Scientist: The target is VgrG from Photobacterium, the tip protein of a type VI secretion system, though our sequence may be just one domain. The binder is a nanobody.

Target: MASGLQFTFTVEGLDASTFAVTEFRGSDGLSLPFSFSIDLASRNPSLSPNDTVDRNCSLSVWREGELKQQWFGIVAGFSQGDTGYHHTLYQVQMIPPIGRLALRHNSRIFGGDSN

Starting nanobody: QVQLVESGGGLVQPGGSLRLSCAASGSLFSIFNMGWYRQAPGKQRELVAHISRSGSTDYADSVKGRFTISRDNAKNTVYLQMNSLKPEDTAVYYCNETIRASFDGKPAYTPRGNSWGQGTQVTVSS

Predicted structure:
Amino acid sequence: MASGLQFTFTVEGLDASTFAVTEFRGSDGLSLPFSFSIDLASRNPSLSPNDTVDRNCSLSVWREGELKQQWFGIVAGFSQGDTGYHHTLYQVQMIPPIGRLALRHNSRIFGGDSN
Amino acid sequence: QVQLVESGGGLVQPGGSLRLSCAASGSLFSIFNMGWYRQAPGKQRELVAHISRSGSTDYADSVKGRFTISRDNAKNTVYLQMNSLKPEDTAVYYCNETIRASFDGKPAYTPRGNSWGQGTQVTVSS
Repeated sequence: MASGLQFTFTVEGLDASTFAVTEFRGSDGLSLPFSFSIDLASRNPSLSPNDTVDRNCSLSVWREGELKQQWFGIVAGFSQGDTGYHHTLYQVQMIPPIGRLALRHNSRIFGGDSN
Repeated sequence: QVQLVESGGGLVQPGGSLRLSCAASGSLFSIFNMGWYRQAPGKQRELVAHISRSGSTDYADSVKGRFTISRDNAKNTVYLQMNSLKPEDTAVYYCNETIRASFDGKPAYTPRGNSWGQGTQVTVSS
């Protein structure tokens, strides 16, 4: 395929250079709800769910410096994978912000959903 | 920032073989998927072979059975063994880090950014 796209992933509270995207998979049968599984590399070997889960995050797609697409959501899951020589692999699960309300509804519910 | 240096190209007769090498420096080589691309005059750059971090491979139909991609993570190097070369294989060959993105189970491969080496020329002349 001839499209040269660049991908960036950021998490609130972590430096923008923390992660490099290596692969991702998403589902989008309808505009709601999206769900992404994103494979990441980082020079920081000590990232944990406490650093990431329930935080705001974004996945951005760029072509030659121009932002082409961006998703905003929350980190719903975070796991550590293999360690390379200088980097550690991670995987994150990213869901829409409305999904955060669903995660908080163990025994309670906010009012009606807006989307 | 990654630096990519392709080598091993040359002039060869149809039916001949070449082995291309791609050395990466400053790279996260062992954790990225890698691809070999080629660009013939007047054509767009196309992926010819892909190898995942774990060694799984995929090939364009036009080279399947003739080309073999491999990698040596200890040397930060990816290789392309090209056998049974045809005039149609004449092109500048490039390697690059490659992202596999899947939407609704449909995979696509794209270079990880616009950073390319100088490439290595392969010429197959009858």

Where does it sit?

Colleague: Mostly on strands. Numbering sequentially along each chain, rather than by an antibody scheme, CDR3 runs beside target F24 to G26, backbone to backbone, and reaches target L5, F7 and F36. CDR1 and CDR2 meet target T22, D82, H87 and L89. The structures and every change in binding are predictions, not measurements.

Scientist: What does R53H do to the nanobody?

Colleague: Predicted binding is essentially unchanged. In CDR2, histidine still touches target L89 but gives up arginine's salt bridge to target D82, while binder N33 gains a hydrogen bond to the target T22 backbone. The bridge looks dispensable here. The starting design remains the current lead.

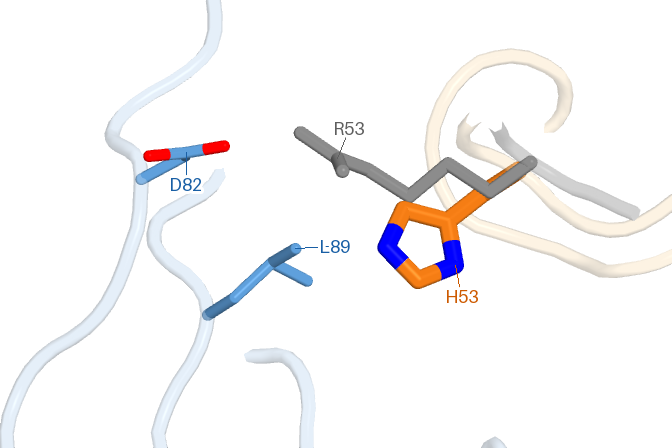
R53H near target D82 and L89, with the old side chain gray, the new one orange and target residues blue. Here and below, any dashes link polar atoms that lie close in one sampled model; only those that persist from model to model count as bonds in the text.

Scientist: And F32G+R100F?

Colleague: Predicted binding is reduced, and the mutant cannot be placed reliably. In the current lead, F32 of CDR1 rests against target T22, and R100 of CDR3 pairs with target E23. Glycine removes a side chain and phenylalanine a charge, so either could be responsible.

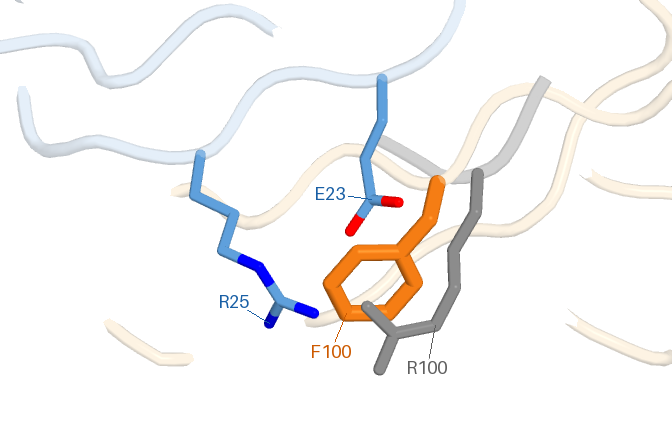
R100F with target E23 and R25.

Scientist: How about F32V+D104S+R112K?

Colleague: It is a poorer predicted binder, also without a trustworthy pose. Besides shrinking F32, it alters two CDR3 residues: D104, which hydrogen-bonds to the backbone of target G26 and D28, and R112, which only grazes target L5 and V21. Their effects cannot be separated.

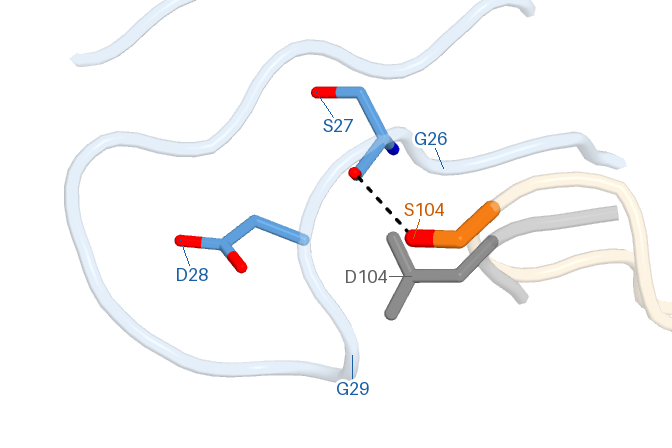
D104S beside target G26, S27, D28 and G29.

Scientist: What about R100K alone?

Colleague: Predicted binding is improved, making this the current lead. Lysine keeps the contact with target E23 and the backbone hydrogen bond to target F24, but the salt bridge disappears. The contacts don't explain the gain, though they suggest that bridge is unnecessary.

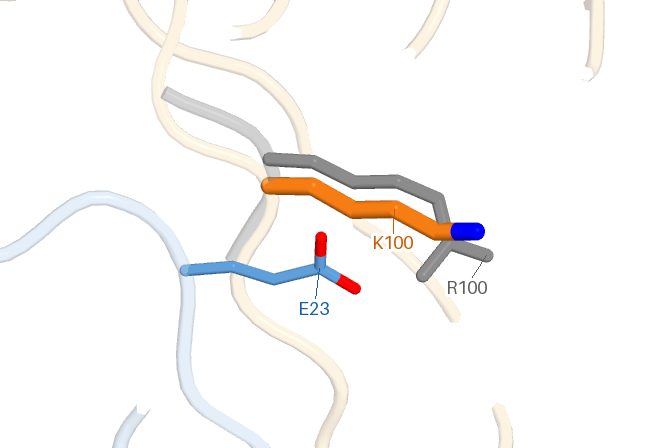
R100K next to target E23.

Scientist: What happens with R53S+S102Q?

Colleague: The modelled interaction gets much weaker, and the pose is uncertain. R53 touched target L89, while S102 lay against target R25 and paired its backbone with target F24 and G26. A longer glutamine might disturb that pairing, but shortening residue 53 could matter too.

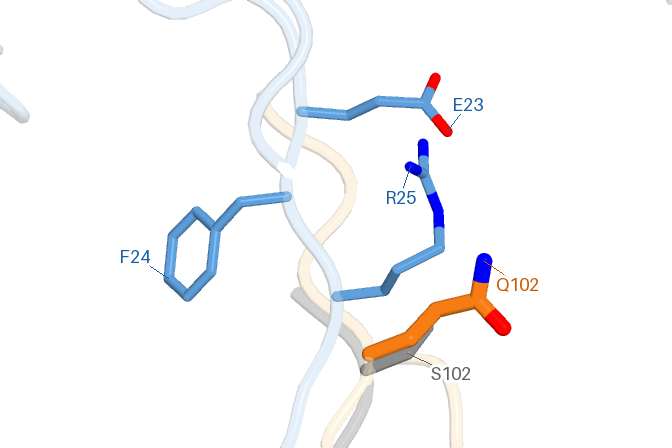
S102Q alongside target E23, F24 and R25.

Scientist: And A101Y?

Colleague: This is predicted to be beneficial and joins the current lead. Alanine in CDR3 reached only target F24, whereas tyrosine also reaches target F7. The ring probably covers more of this aromatic patch, outweighing the loss of binder S102's contact with target R25.

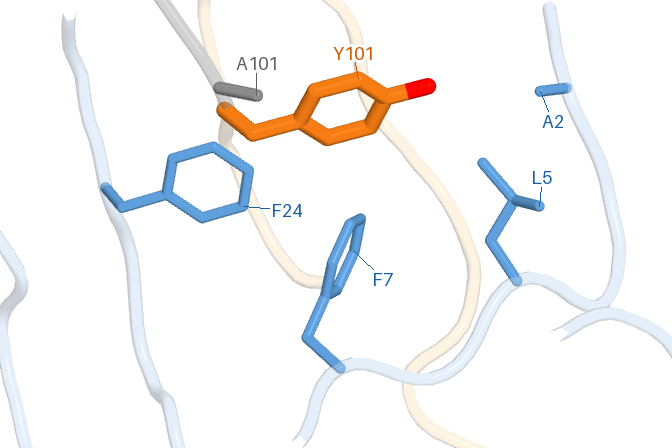
A101Y among target A2, L5, F7 and F24.

Scientist: How does I99L+Y101R+Y109G fare?

Colleague: It is expected to hurt badly, and no dependable pose emerges. I99 sat against target F7 and T22, Y101 against target F7 and F24, and Y109 made no consistent contact. Arginine plausibly suits that nonpolar patch poorly, although all three CDR3 substitutions are suspects.

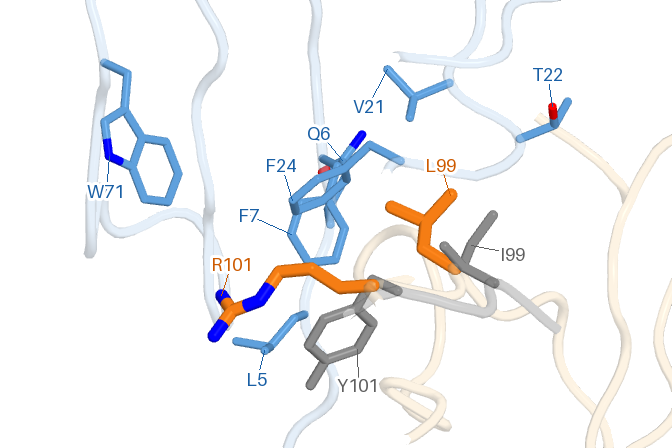
Y101R and I99L with target L5, Q6, F7, V21, T22, F24 and W71.

Scientist: What of F103Y+T110V?

Colleague: Predicted binding is sharply reduced. Both are in CDR3. Tyrosine keeps phenylalanine's contacts with target F36 and W71, trades target F24 for S27, and hydrogen-bonds to target D28. Valine still touches target L5 and F7 but lacks threonine's hydroxyl, and the bond to the L5 backbone goes. That loss may be costly, even though binder P111 and G113 gain backbone bonds to L5, but neither substitution is isolated.

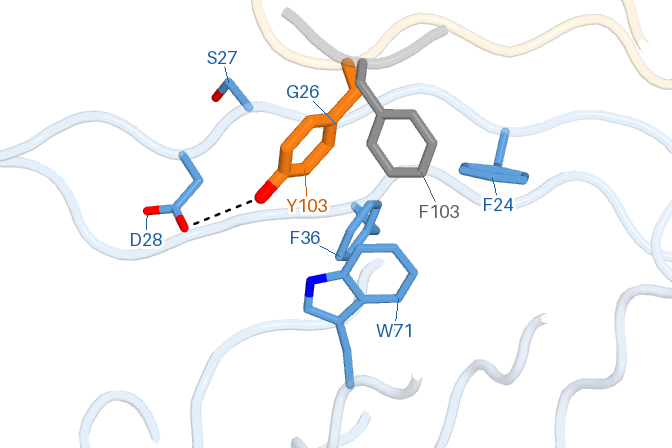
F103Y with target F24, G26, S27, D28, F36 and W71.

Scientist: And F103W+D104N?

Colleague: The modelled interaction gets stronger, and both enter the current lead. Tryptophan keeps target F36, leaves F24 and W71, and spreads over G26, S27, D28 and F34. Asparagine retains aspartate's contacts with target G26 and S27 and adds hydrogen bonds to D28, including its backbone. Binder I31 loses target A41. The broader ring, or an amide donor replacing an acid beside another acid, could account for the gain.

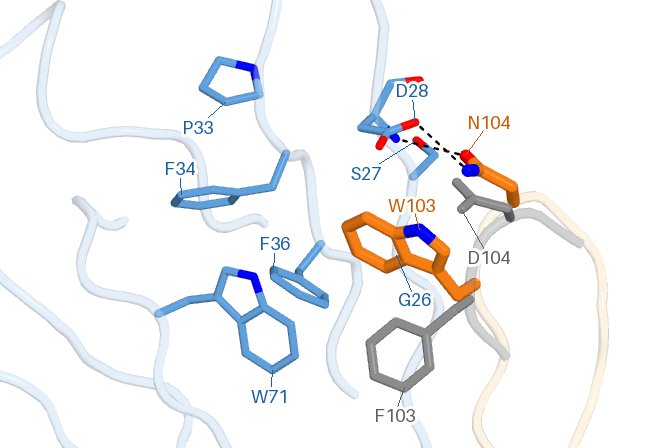
F103W and D104N with target G26, S27, D28, P33, F34, F36 and W71.

Scientist: What does I99V do?

Colleague: It is predicted to be neutral, so the current lead stands. Valine touches target F7 and T22 as isoleucine does, suggesting either branched side chain suffices. Elsewhere, binder F32 gains target A41 and R53 bridges to target D82, while W103 loses target F34.

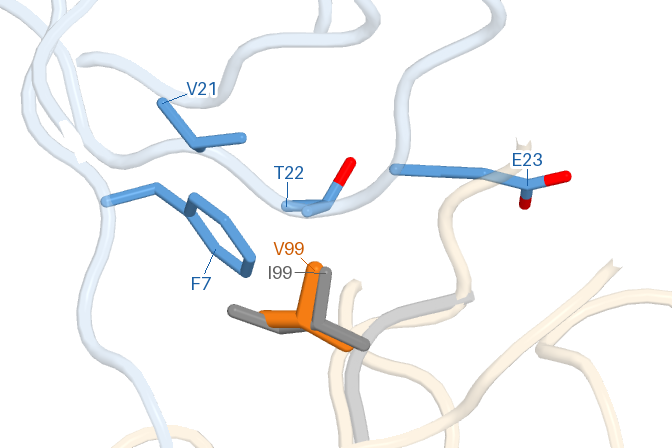
I99V near target F7, V21, T22 and E23.

Scientist: How about F29V+Y101L+T110S?

Colleague: That mutant is a far poorer predicted binder. In CDR1, valine touches target H86 where phenylalanine had no stable partner. Leucine still meets target F7 and F24, but without a ring. Serine keeps threonine's hold on target L5 and loses F7. Thinner coverage of the aromatic patch is a possible cause, though the blame cannot be assigned.

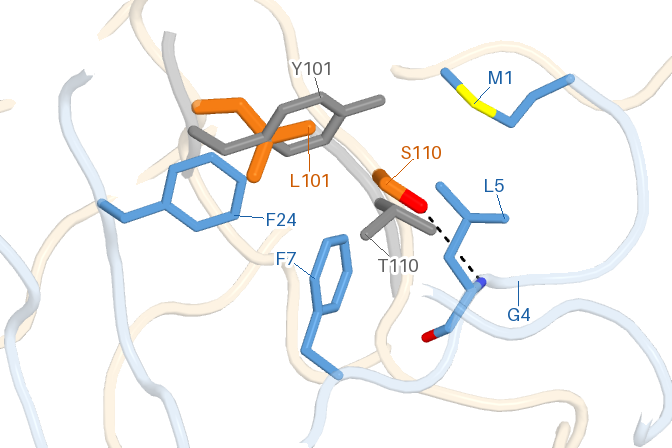
T110S and Y101L with target M1, G4, L5, F7 and F24.

Scientist: And R53L+W103T?

Colleague: The pair is predicted to be deleterious. Leucine preserves the contact with target L89. Threonine touches target F24, F36 and W71 and bonds to the D28 backbone, but gives up tryptophan's contacts with G26, S27 and F34. Binder N104 also loses its backbone bond to target G26, so the large ring may help position its neighbor.

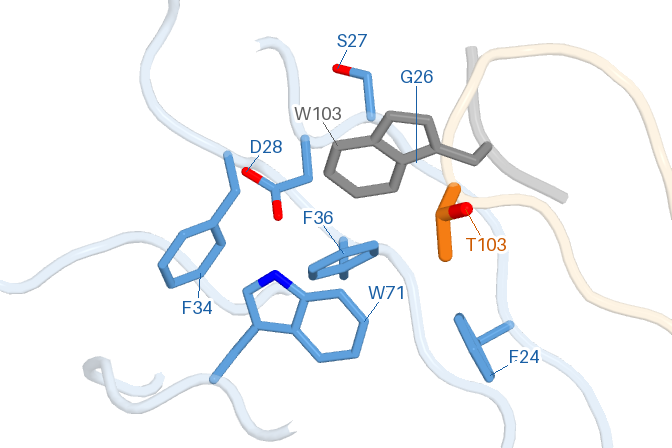
W103T with target F24, G26, S27, D28, F34, F36 and W71.

Scientist: What about L28I+I31V+N33M?

Colleague: It is a better predicted binder and becomes the current lead. In the preceding lead, L28 and I31 of CDR1 had no lasting contacts. Now I28 meets target H87, and V31 nestles against target T22, A41 and L89. M33 has no regular partner, where asparagine brushed target T22 and E23. Binder P111 and G113 also gain backbone bonds to target L5. CDR1 may seat more snugly, but no single substitution can take credit.

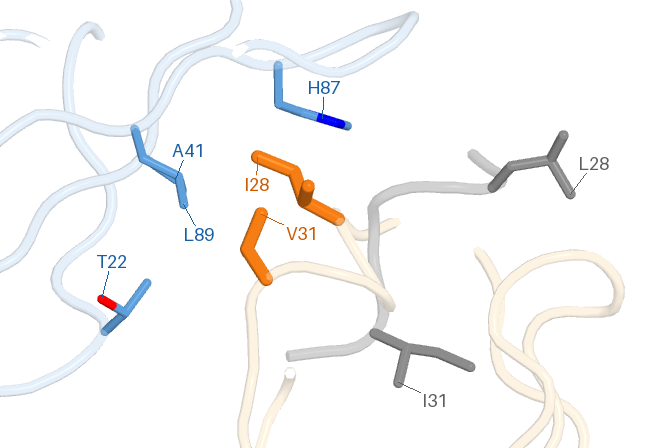
I31V and L28I with target T22, A41, H87 and L89, the old binder laid onto the new pose.

Scientist: What happens with R53L+N104H+R112Y?

Colleague: Predicted binding is greatly reduced. Leucine cannot keep arginine's salt bridge to target D82 and scarcely reaches L89. Histidine still bonds to target G26 and D28 but loses the D28 backbone. Residue 112 stays peripheral. Binder I28 also leaves target H87, and P111 and G113 release target L5, so the cost may be spread across the interface.

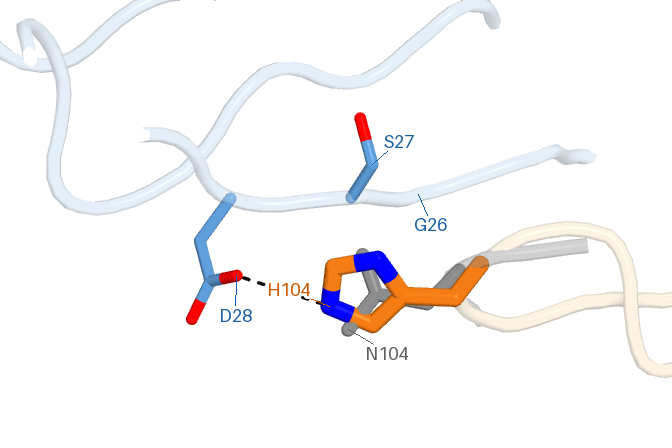
N104H beside target G26, S27 and D28.

Scientist: And G113L?

Colleague: Predicted binding is about the same, and the current lead is kept. This CDR3 position and binder P111 both lose their backbone bonds to target L5, while binder N114 gains a hydrogen bond to target Q6. This edge seems to tolerate rearrangement.

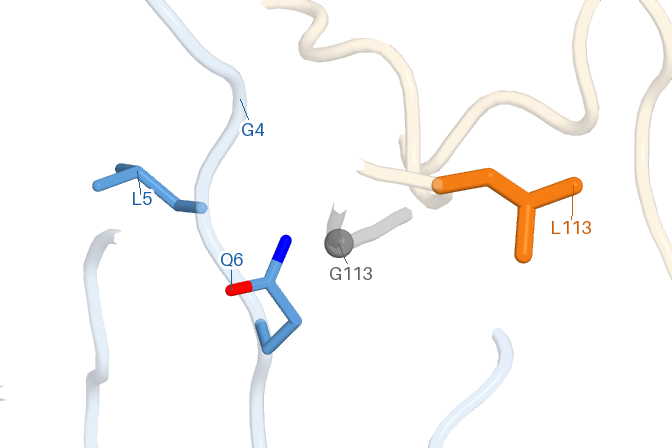
G113L near target G4, L5 and Q6.

Scientist: How does F32L+N104Y fare?

Colleague: The modelled interaction gets weaker. Leucine still touches target T22. Tyrosine lies against target D28 and G29 and keeps the bond to the D28 backbone, but loses asparagine's bond to G26. Binder W103 shifts toward target F24 and W71, and V31 loses target T22 and A41. Tyrosine's bulk may disturb the strand pairing, though F32L could contribute.

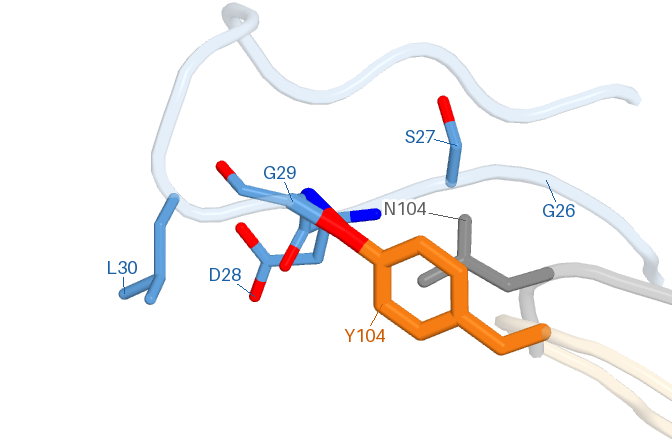
N104Y with target G26, S27, D28, G29 and L30.

Scientist: What does Y109A do?

Colleague: It is expected to hurt. This CDR3 tyrosine only skims target M1, and alanine makes no consistent contact. Yet binder T110 loses its bond to the target L5 backbone, and V31 loses target T22. Perhaps the ring supports the loop's shape, since its direct contact explains little.

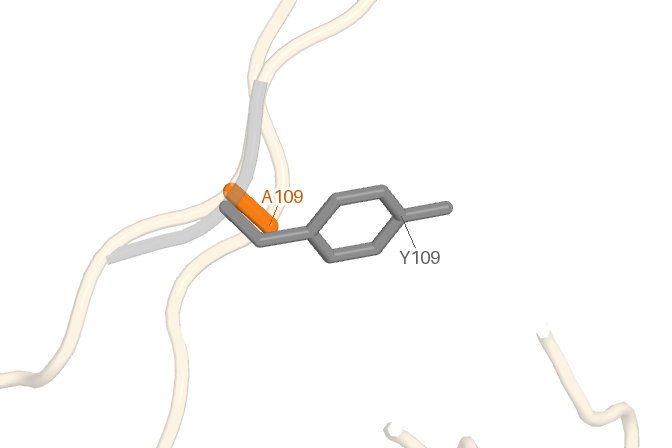
Y109A, with no target residue close enough to be drawn.

Scientist: Which design comes out best overall?

Colleague: The one carrying L28I+I31V+N33M+R100K+A101Y+F103W+D104N. It is a far better predicted binder than the start, with a confidently modelled interface that also includes framework contacts with target M1.

Final nanobody: QVQLVESGGGLVQPGGSLRLSCAASGSIFSVFMMGWYRQAPGKQRELVAHISRSGSTDYADSVKGRFTISRDNAKNTVYLQMNSLKPEDTAVYYCNETIKYSWNGKPAYTPRGNSWGQGTQVTVSS

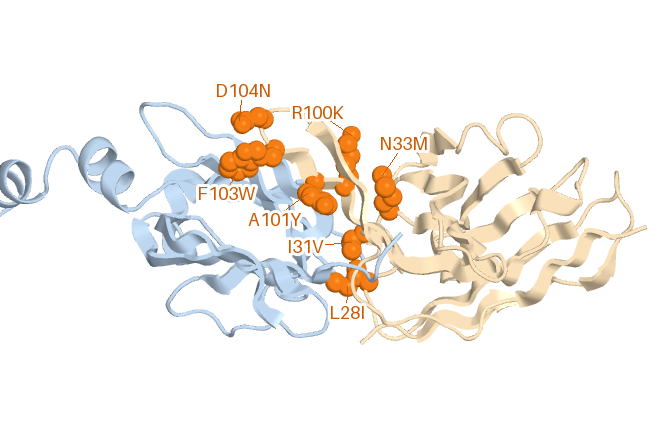
The whole final complex, with the target pale blue, the binder pale orange and side chains that differ from the start as orange spheres.

Scientist: So what does this target want from a binder?

Colleague: The predictions favor a CDR3 whose backbone, at 100, 102 and 104, pairs with target F24 and G26. Around that, they favor isoleucine or valine at 99, lysine over arginine at 100, and tyrosine at 101 over target F7 and F24. Tryptophan at 103 against target F34 and F36 is favored together with asparagine at 104 beside target D28. Threonine at 110 offers both a hydroxyl for target L5 and a methyl for F7. In CDR1, branched nonpolar residues at 28 and 31 suit target H87, T22, A41 and L89.

Salt bridges to target E23 and D82 appear optional, and position 113 looks tolerant. The predictions argue against trimming Y109, despite its marginal contact. Less certainly, because these substitutions come in combinations, they disfavor shrinking F32 or W103, replacing Y101 or T110, and putting bulkier residues at 102 or 104.